# Helical minibinder variants against an OmpR/PhoB-type domain protein

A phenylalanine near the start of the target's last helix stands out at this site, its ring surrounded by side chains from both ends of the starting binder. The target is an OmpR/PhoB-type domain-containing protein from Erwiniaceae, and the binder is a three-helix miniprotein of 76 residues. All structures and outcomes here are computed, and none is measured.

Target sequence: MTKVHITTNIEYDTQSRTFTCRHHDNLTLTHTQSRCFEALLHTELWQPLHKDELITILWGKCNNHFNYEPALIQKIYLLRKSLSSIGLNDIIVTIPRFGYKINEKHAREIRFNKEDTPRKGFISEIFDKISVLLRA

Starting binder sequence: DPDIERAMRFARRKLRRRIEARVRSAERKGNPEMVAYYRSQLTPGGRRRQVRVLRERVEDIVEEERRRRGLPAAAQ

Modelled complex:
Amino acid sequence: MTKVHITTNIEYDTQSRTFTCRHHDNLTLTHTQSRCFEALLHTELWQPLHKDELITILWGKCNNHFNYEPALIQKIYLLRKSLSSIGLNDIIVTIPRFGYKINEKHAREIRFNKEDTPRKGFISEIFDKISVLLRA
Amino acid sequence: DPDIERAMRFARRKLRRRIEARVRSAERKGNPEMVAYYRSQLTPGGRRRQVRVLRERVEDIVEEERRRRGLPAAAQ
Repeated sequence: MTKVHITTNIEYDTQSRTFTCRHHDNLTLTHTQSRCFEALLHTELWQPLHKDELITILWGKCNNHFNYEPALIQKIYLLRKSLSSIGLNDIIVTIPRFGYKINEKHAREIRFNKEDTPRKGFISEIFDKISVLLRA
Repeated sequence: DPDIERAMRFARRKLRRRIEARVRSAERKGNPEMVAYYRSQLTPGGRRRQVRVLRERVEDIVEEERRRRGLPAAAQ
């Protein structure tokens, strides 16, 4: 899956790490920013992602004795700053003492494109799309 | 609308199983904050919120698939 509908005016391409915007200049995320944003974007029903899980995604588990939490806070701050340039300044929500999530206001509009599969029945295709939504 | 209700039965079952799996994973990792958070989603209040959000997305999925196939809108 390479394209994600964020809002009517904004689409995100995971391959290029680029938001294509109708009313703003396009925004390209750094590799670290894209990994962070995509981890939050792909949680089921936009559930929060715990800070330890996000640290593992960004920096791995090989340095368990180093405190990555200040680095994570800085990465989230910079990601929010980048997203504000295209009007998405509130898309990432801090869940105190737990982690971060996609704001439910935006999550309702977010749609993942699935490659078309040939000629499945109506109910089978619905179930497949639900399974993609729930990452199962 | 029977299509939506059939889709919701499928979706609710999968969602519950996914949340239960997250609880088990958090227990194995020894992370009580995660355990408490995911268990709260299995309470009646937590389930109602999750089901409300889920229904909106399922309705969109069903309606979009009807449009793609040229099928009539829901007979509600």

Binder helices 1 and 3 meet a hydrophobic stretch of the target running from that phenylalanine, F122, to L134. Binder helix 2 lies against target P48, H50 and F98. All mutations are in the binder, and each variant is built from and compared with the reference, the best design so far.

## Q50→I/R57→I/R69→F

Against the target, Q50→I/R57→I/R69→F is predicted to perform on par with the reference. Binder I50, like the glutamine before it, only grazes target L45 and Q47. Binder I57 still touches target L133 but cannot make the arginine's hydrogen bonds to the target backbone at A107 and I110. Binder F69 trades backbone hydrogen bonds for broader packing around target F122. Gains and losses may cancel, and the starting design remains the reference.

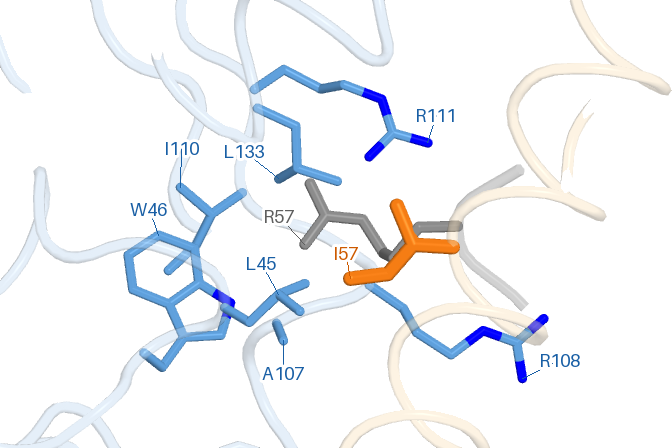
R57→I near target W46, A107, I110 and L133, with the old side chain gray, the new one orange and target residues blue. In every panel, a dashed line is a polar contact in that particular model; the text follows the consensus of the predictions, so the two can differ.

## E33→Q

Versus the reference, E33→Q is expected to be about as good a binder. The glutamine keeps the hydrogen bond to target H50, adds another to the backbone of target R97 and rests against target F98. The negative charge appears dispensable, but the added contacts bring no clear advantage, and the mutation is set aside.

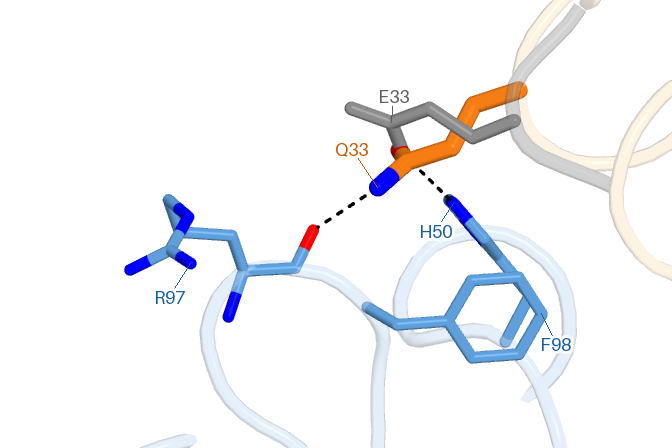
E33→Q beside target H50, R97 and F98.

## Q50→L/R69→F

The model suggests that Q50→L/R69→F leaves affinity higher than before. Binder Q50 only skims target L45 and Q47, whereas the leucine packs against target W46. Binder F69 gives up hydrogen bonds to the target backbone at K120 and G121 and lies against target G121, F122 and E125.

Burial of more nonpolar surface is a plausible cause, but neither mutation is isolated, and R69→F brings no net gain alongside Q50→I/R57→I. This variant becomes the reference.

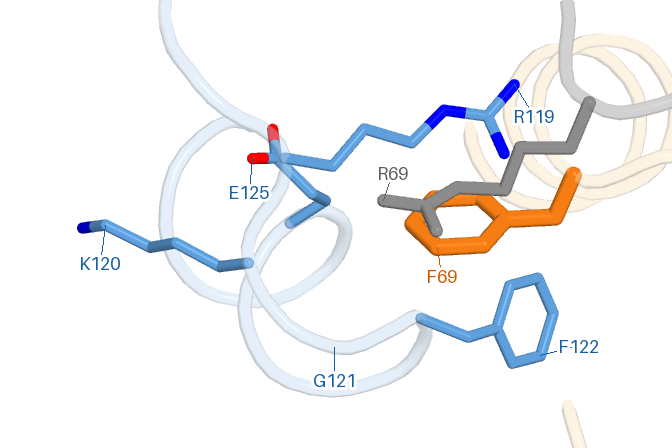
R69→F beside target K120, G121, F122 and E125.

## K29→N

The predicted effect of K29→N on affinity is detrimental. Binder K29 forms a salt bridge with target E53, which a short, neutral asparagine cannot reproduce. That loss may go uncompensated in this background, although the variant cannot be placed reliably enough to tell. The lysine stays.

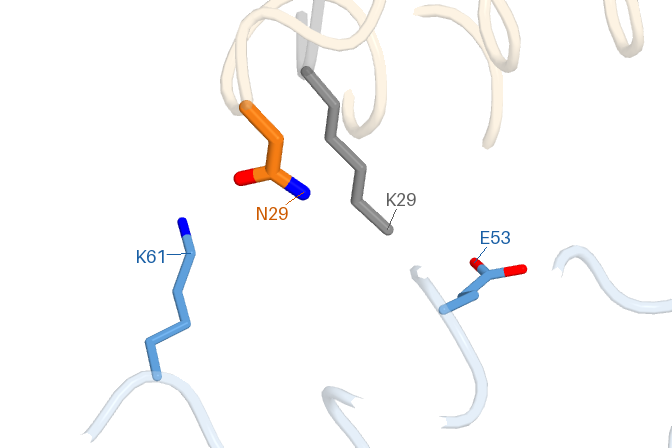
K29→N near target E53 and K61.

## V53→L

With V53→L, the binder's modelled hold on the target is essentially unchanged. Both side chains contact target W46, and the longer leucine also reaches target R108. Valine seems to supply the useful packing already, and it is retained.

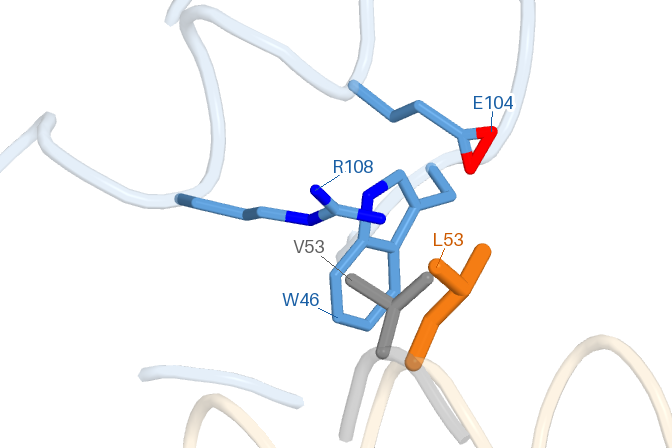
V53→L beside target W46, E104 and R108.

## A7→V

Where A7→V is made, predicted affinity climbs. Binder A7 scarcely reaches target I126, F127 and I130, while valine packs against both isoleucines. Its extra methyl groups probably fill space along this hydrophobic helix. The gain comes even though binder D3 loses its packing with target F122, and binder A11 and V58 lose theirs with target I130. The mutation is carried forward.

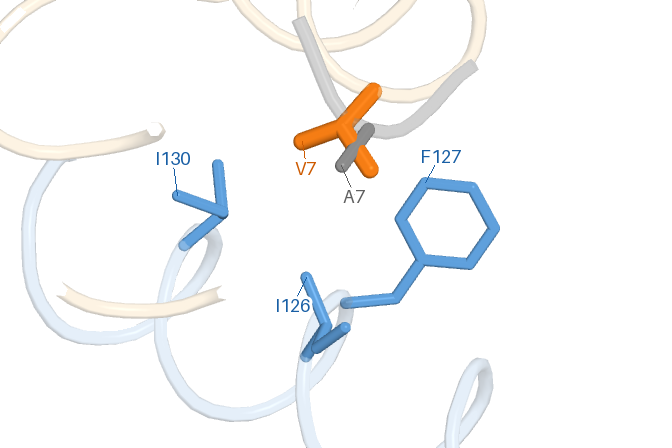
A7→V facing target I126, F127 and I130.

## E33→W

The E33→W variant is predicted to perform far worse than the reference. Binder E33 hydrogen-bonds to target H50, and no dependable bound structure emerges with tryptophan. Since glutamine is tolerated here, the ring's bulk or the loss of that hydrogen bond is a likelier cause than the loss of charge. The variant is discarded.

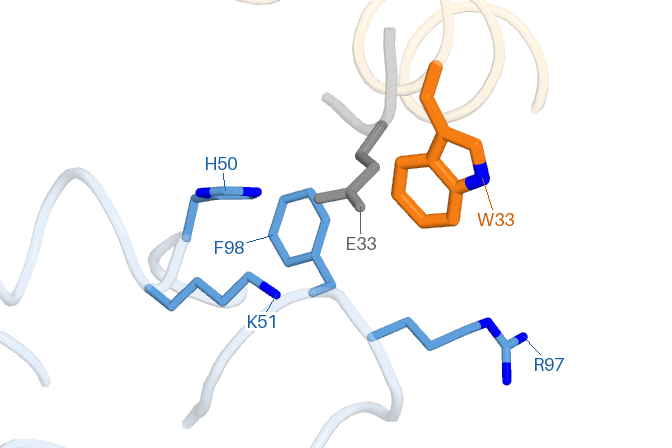
E33→W laid onto the reference pose, near target H50, K51, R97 and F98.

## R57→Y/V58→D

Versus the reference, R57→Y/V58→D is expected to be much the weaker binder. In the reference, binder R57 lies against target L133, and binder V58 sits at the edge of target I130. The variant's placement is uncertain. Burying an aspartate beside this nonpolar surface would probably be costly, but the tyrosine may also contribute. Neither is kept.

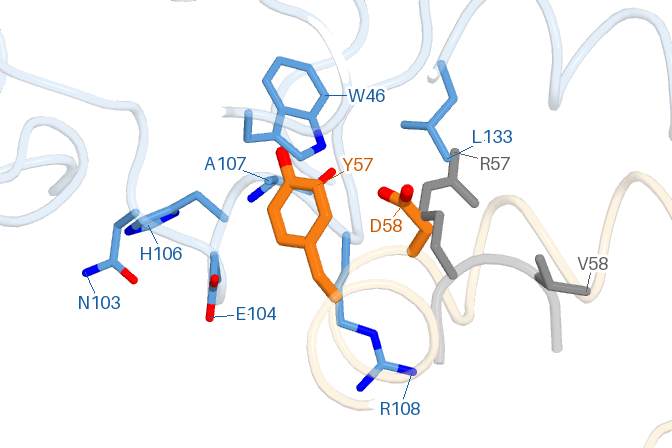
R57→Y/V58→D laid onto the reference pose, near target W46, A107, R108 and L133.

## A11→V/R22→K

The model suggests that A11→V/R22→K leaves affinity lower than before. Binder V11, like alanine, only brushes target I130 and L134. Binder K22 preserves the salt bridge to target E44 and adds contact with target Q47. Elsewhere, binder V7 loses its packing with target I126, while binder L54 gains contact with target W46 and L133. These mixed changes do not clearly explain the decline, and the reference stands.

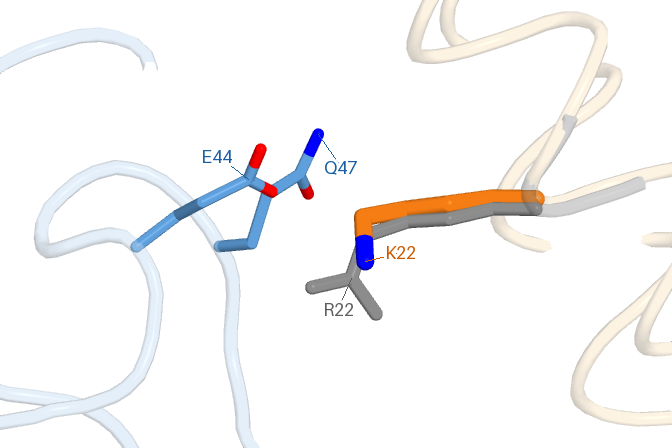
R22→K beside target E44 and Q47.

## E65→F

The computed effect of E65→F on affinity is strongly detrimental. Although close to the like charge of target E125, binder E65 packs along target F122, I126 and K129 and forms a salt bridge with that lysine. The variant has no reliable bound arrangement, but losing the charge pair and crowding these neighbors are both plausible penalties. The glutamate stays.

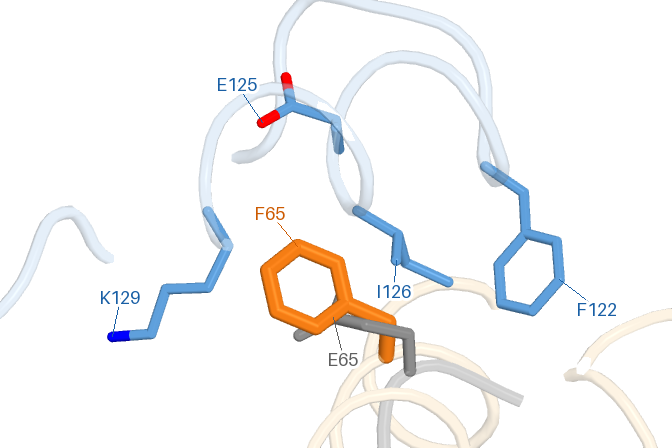
E65→F among target F122, E125, I126 and K129.

## F10→D/I19→N/R57→M

With F10→D/I19→N/R57→M, the binder's predicted hold loosens. In the reference, binder F10 covers target F127 and I130, binder R57 touches target L133, and binder I19 makes no consistent target contact. The new contacts cannot be assigned with confidence. Exchanging an aromatic ring for a charge on a hydrophobic patch is a likely liability, though the mutations' effects cannot be separated. None is adopted.

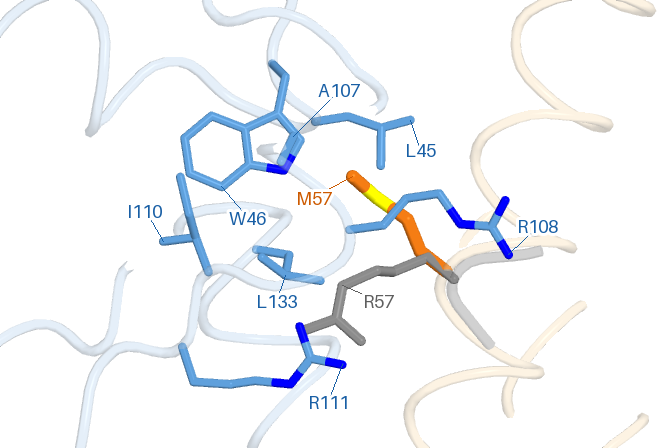
R57→M near target W46, I110, R111 and L133.

## E56→R

Where E56→R is made, predicted affinity is preserved. Binder E56 pairs with target R108, whereas the arginine pairs with target E104 and sits near the like charge of target R108. The target offers both charges here, which may explain why either residue serves. The reference is unchanged.

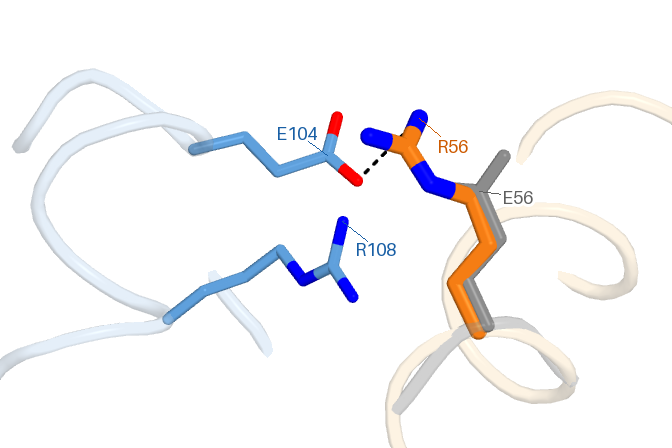
E56→R beside target E104 and R108.

## R6→E/E33→K/Y37→F

Against the target, R6→E/E33→K/Y37→F is predicted to perform far worse than the reference. Beforehand, binder R6 rests on target I123, binder E33 bonds to target H50, and binder Y37 packs against target P48 and F98. The variant yields no trustworthy pose. A lysine near target K51 and R97 could be repelled, but the other charge reversal or the missing hydroxyl could also matter. The variant is dropped.

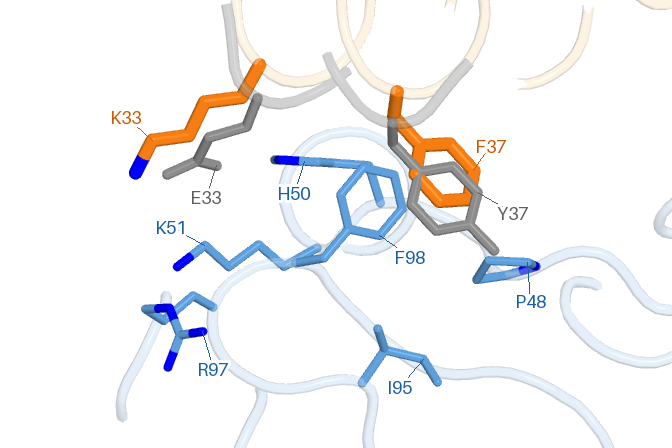
Y37→F and E33→K near target P48, H50, K51, R97 and F98.

## Q41→N/R66→F/F69→N

Versus the reference, Q41→N/R66→F/F69→N is expected to bind about equally well. Binder N41 keeps the hydrogen bond to target Q47, and binder F66 meets target F122 as the arginine does. Binder N69 also touches target F122 but loses the ring's contacts with target G121 and E125. One aromatic neighbor may stand in for the other. The mutations are not carried forward.

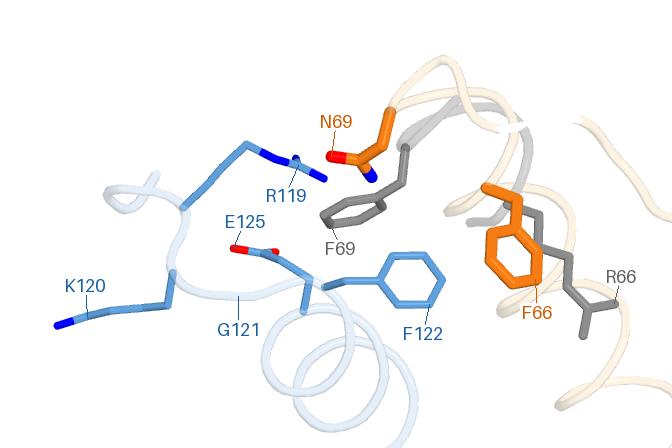
F69→N and R66→F around target G121, F122 and E125.

## M34→A

The model suggests that M34→A leaves affinity higher than before. Methionine contacts target H50 and F98, while alanine reaches only the histidine. However, binder N31 now packs against and hydrogen-bonds to target H50, and binder Y38 bonds to the backbone of target P48. The smaller side chain probably lets its neighbors settle onto the target. This variant becomes the reference.

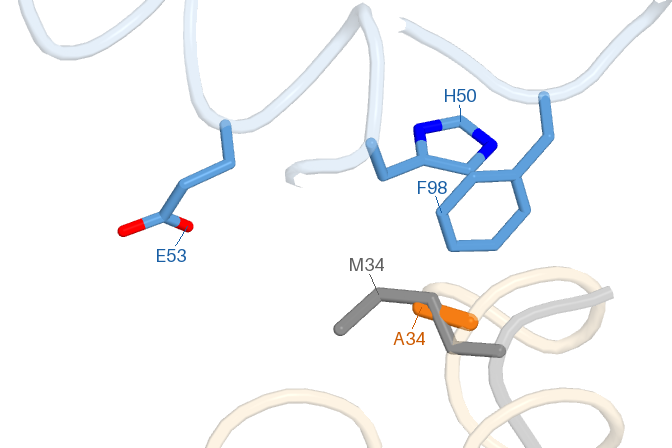
M34→A beside target H50, E53 and F98.

## K29→N/E33→Q/R68→L

The predicted effect of K29→N/E33→Q/R68→L on affinity is beneficial. Binder N29 replaces the salt bridge to target E53 with a hydrogen bond and touches target T56, while binder S25 also bonds to target E53. Binder Q33 keeps its bond to target H50 and adds contacts with target F98 and the R97 backbone. Binder L68 packs against target R119 and removes a positive charge from beside target K129.

Alone in earlier backgrounds, K29→N is unfavorable and E33→Q neutral. Relief of repulsion by R68→L, or the changed surroundings after M34→A, could account for the difference, but no variant separates these possibilities. All three mutations enter the reference.

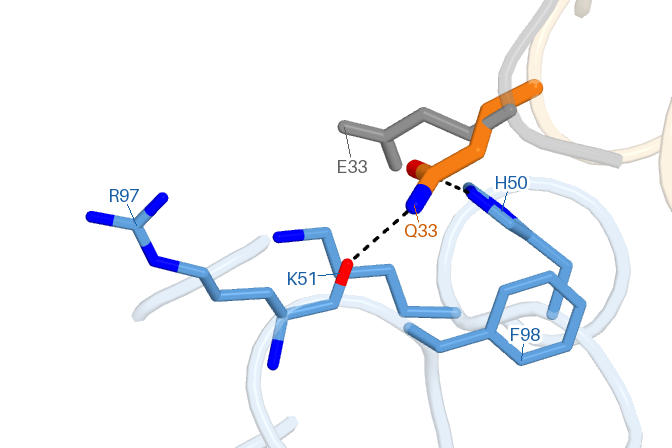
E33→Q beside target H50, K51, R97 and F98.

## R22→Y/N31→Q

With R22→Y/N31→Q, the binder's modelled hold loosens sharply. Binder Y22 touches target Q47 but offers target E44 only a hydrogen bond in place of a salt bridge. Binder Q31 still contacts target H50 but lacks the asparagine's hydrogen bonds to target H50 and E53, and binder N29 also loses its bond to that glutamate. The erosion of both polar patches probably explains the drop, and the variant is rejected.

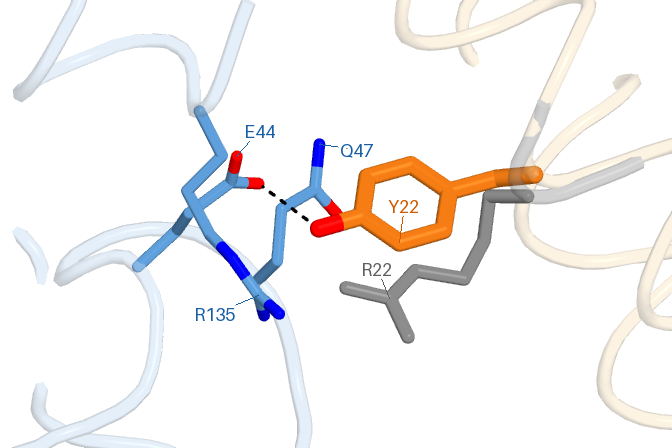
R22→Y near target E44, Q47 and R135, with the old binder laid onto the new pose.

## A7→V/K29→N/E33→Q/M34→A/Q50→L/R68→L/R69→F

The best design overall combines these mutations. It is predicted to bind far better than the starting design, and its interface is modelled with confidence.

Final binder sequence: DPDIERVMRFARRKLRRRIEARVRSAERNGNPQAVAYYRSQLTPGGRRRLVRVLRERVEDIVEEERRLFGLPAAAQ

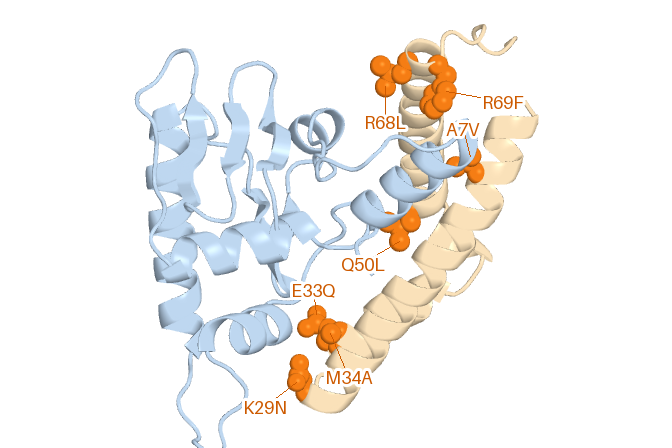
The final complex, with the target pale blue, the binder pale orange and side chains that differ from the start as orange spheres.

Along the target's last helix, the predictions favor nonpolar coverage: binder V7 and F10 against target I126, F127 and I130, and an aromatic ring such as binder F69 beside target F122. Binder L50 extends the packing to the target loop around L45. Complementary charges border these surfaces, with binder E65 paired to target K129 and binder R18 and R22 to target E44.

Around target H50, E53 and F98, the predictions favor a small side chain at binder position 34, flanked by hydrogen-bonding residues such as N31 and a glutamine or glutamate at 33. They disfavor bulky aromatics at binder positions 33 and 65. With less certainty, because the mutations come in groups, they also argue against aspartate at binder positions 10 and 58, lysine at 33, and disturbing the polar contacts of binder R22 and N31.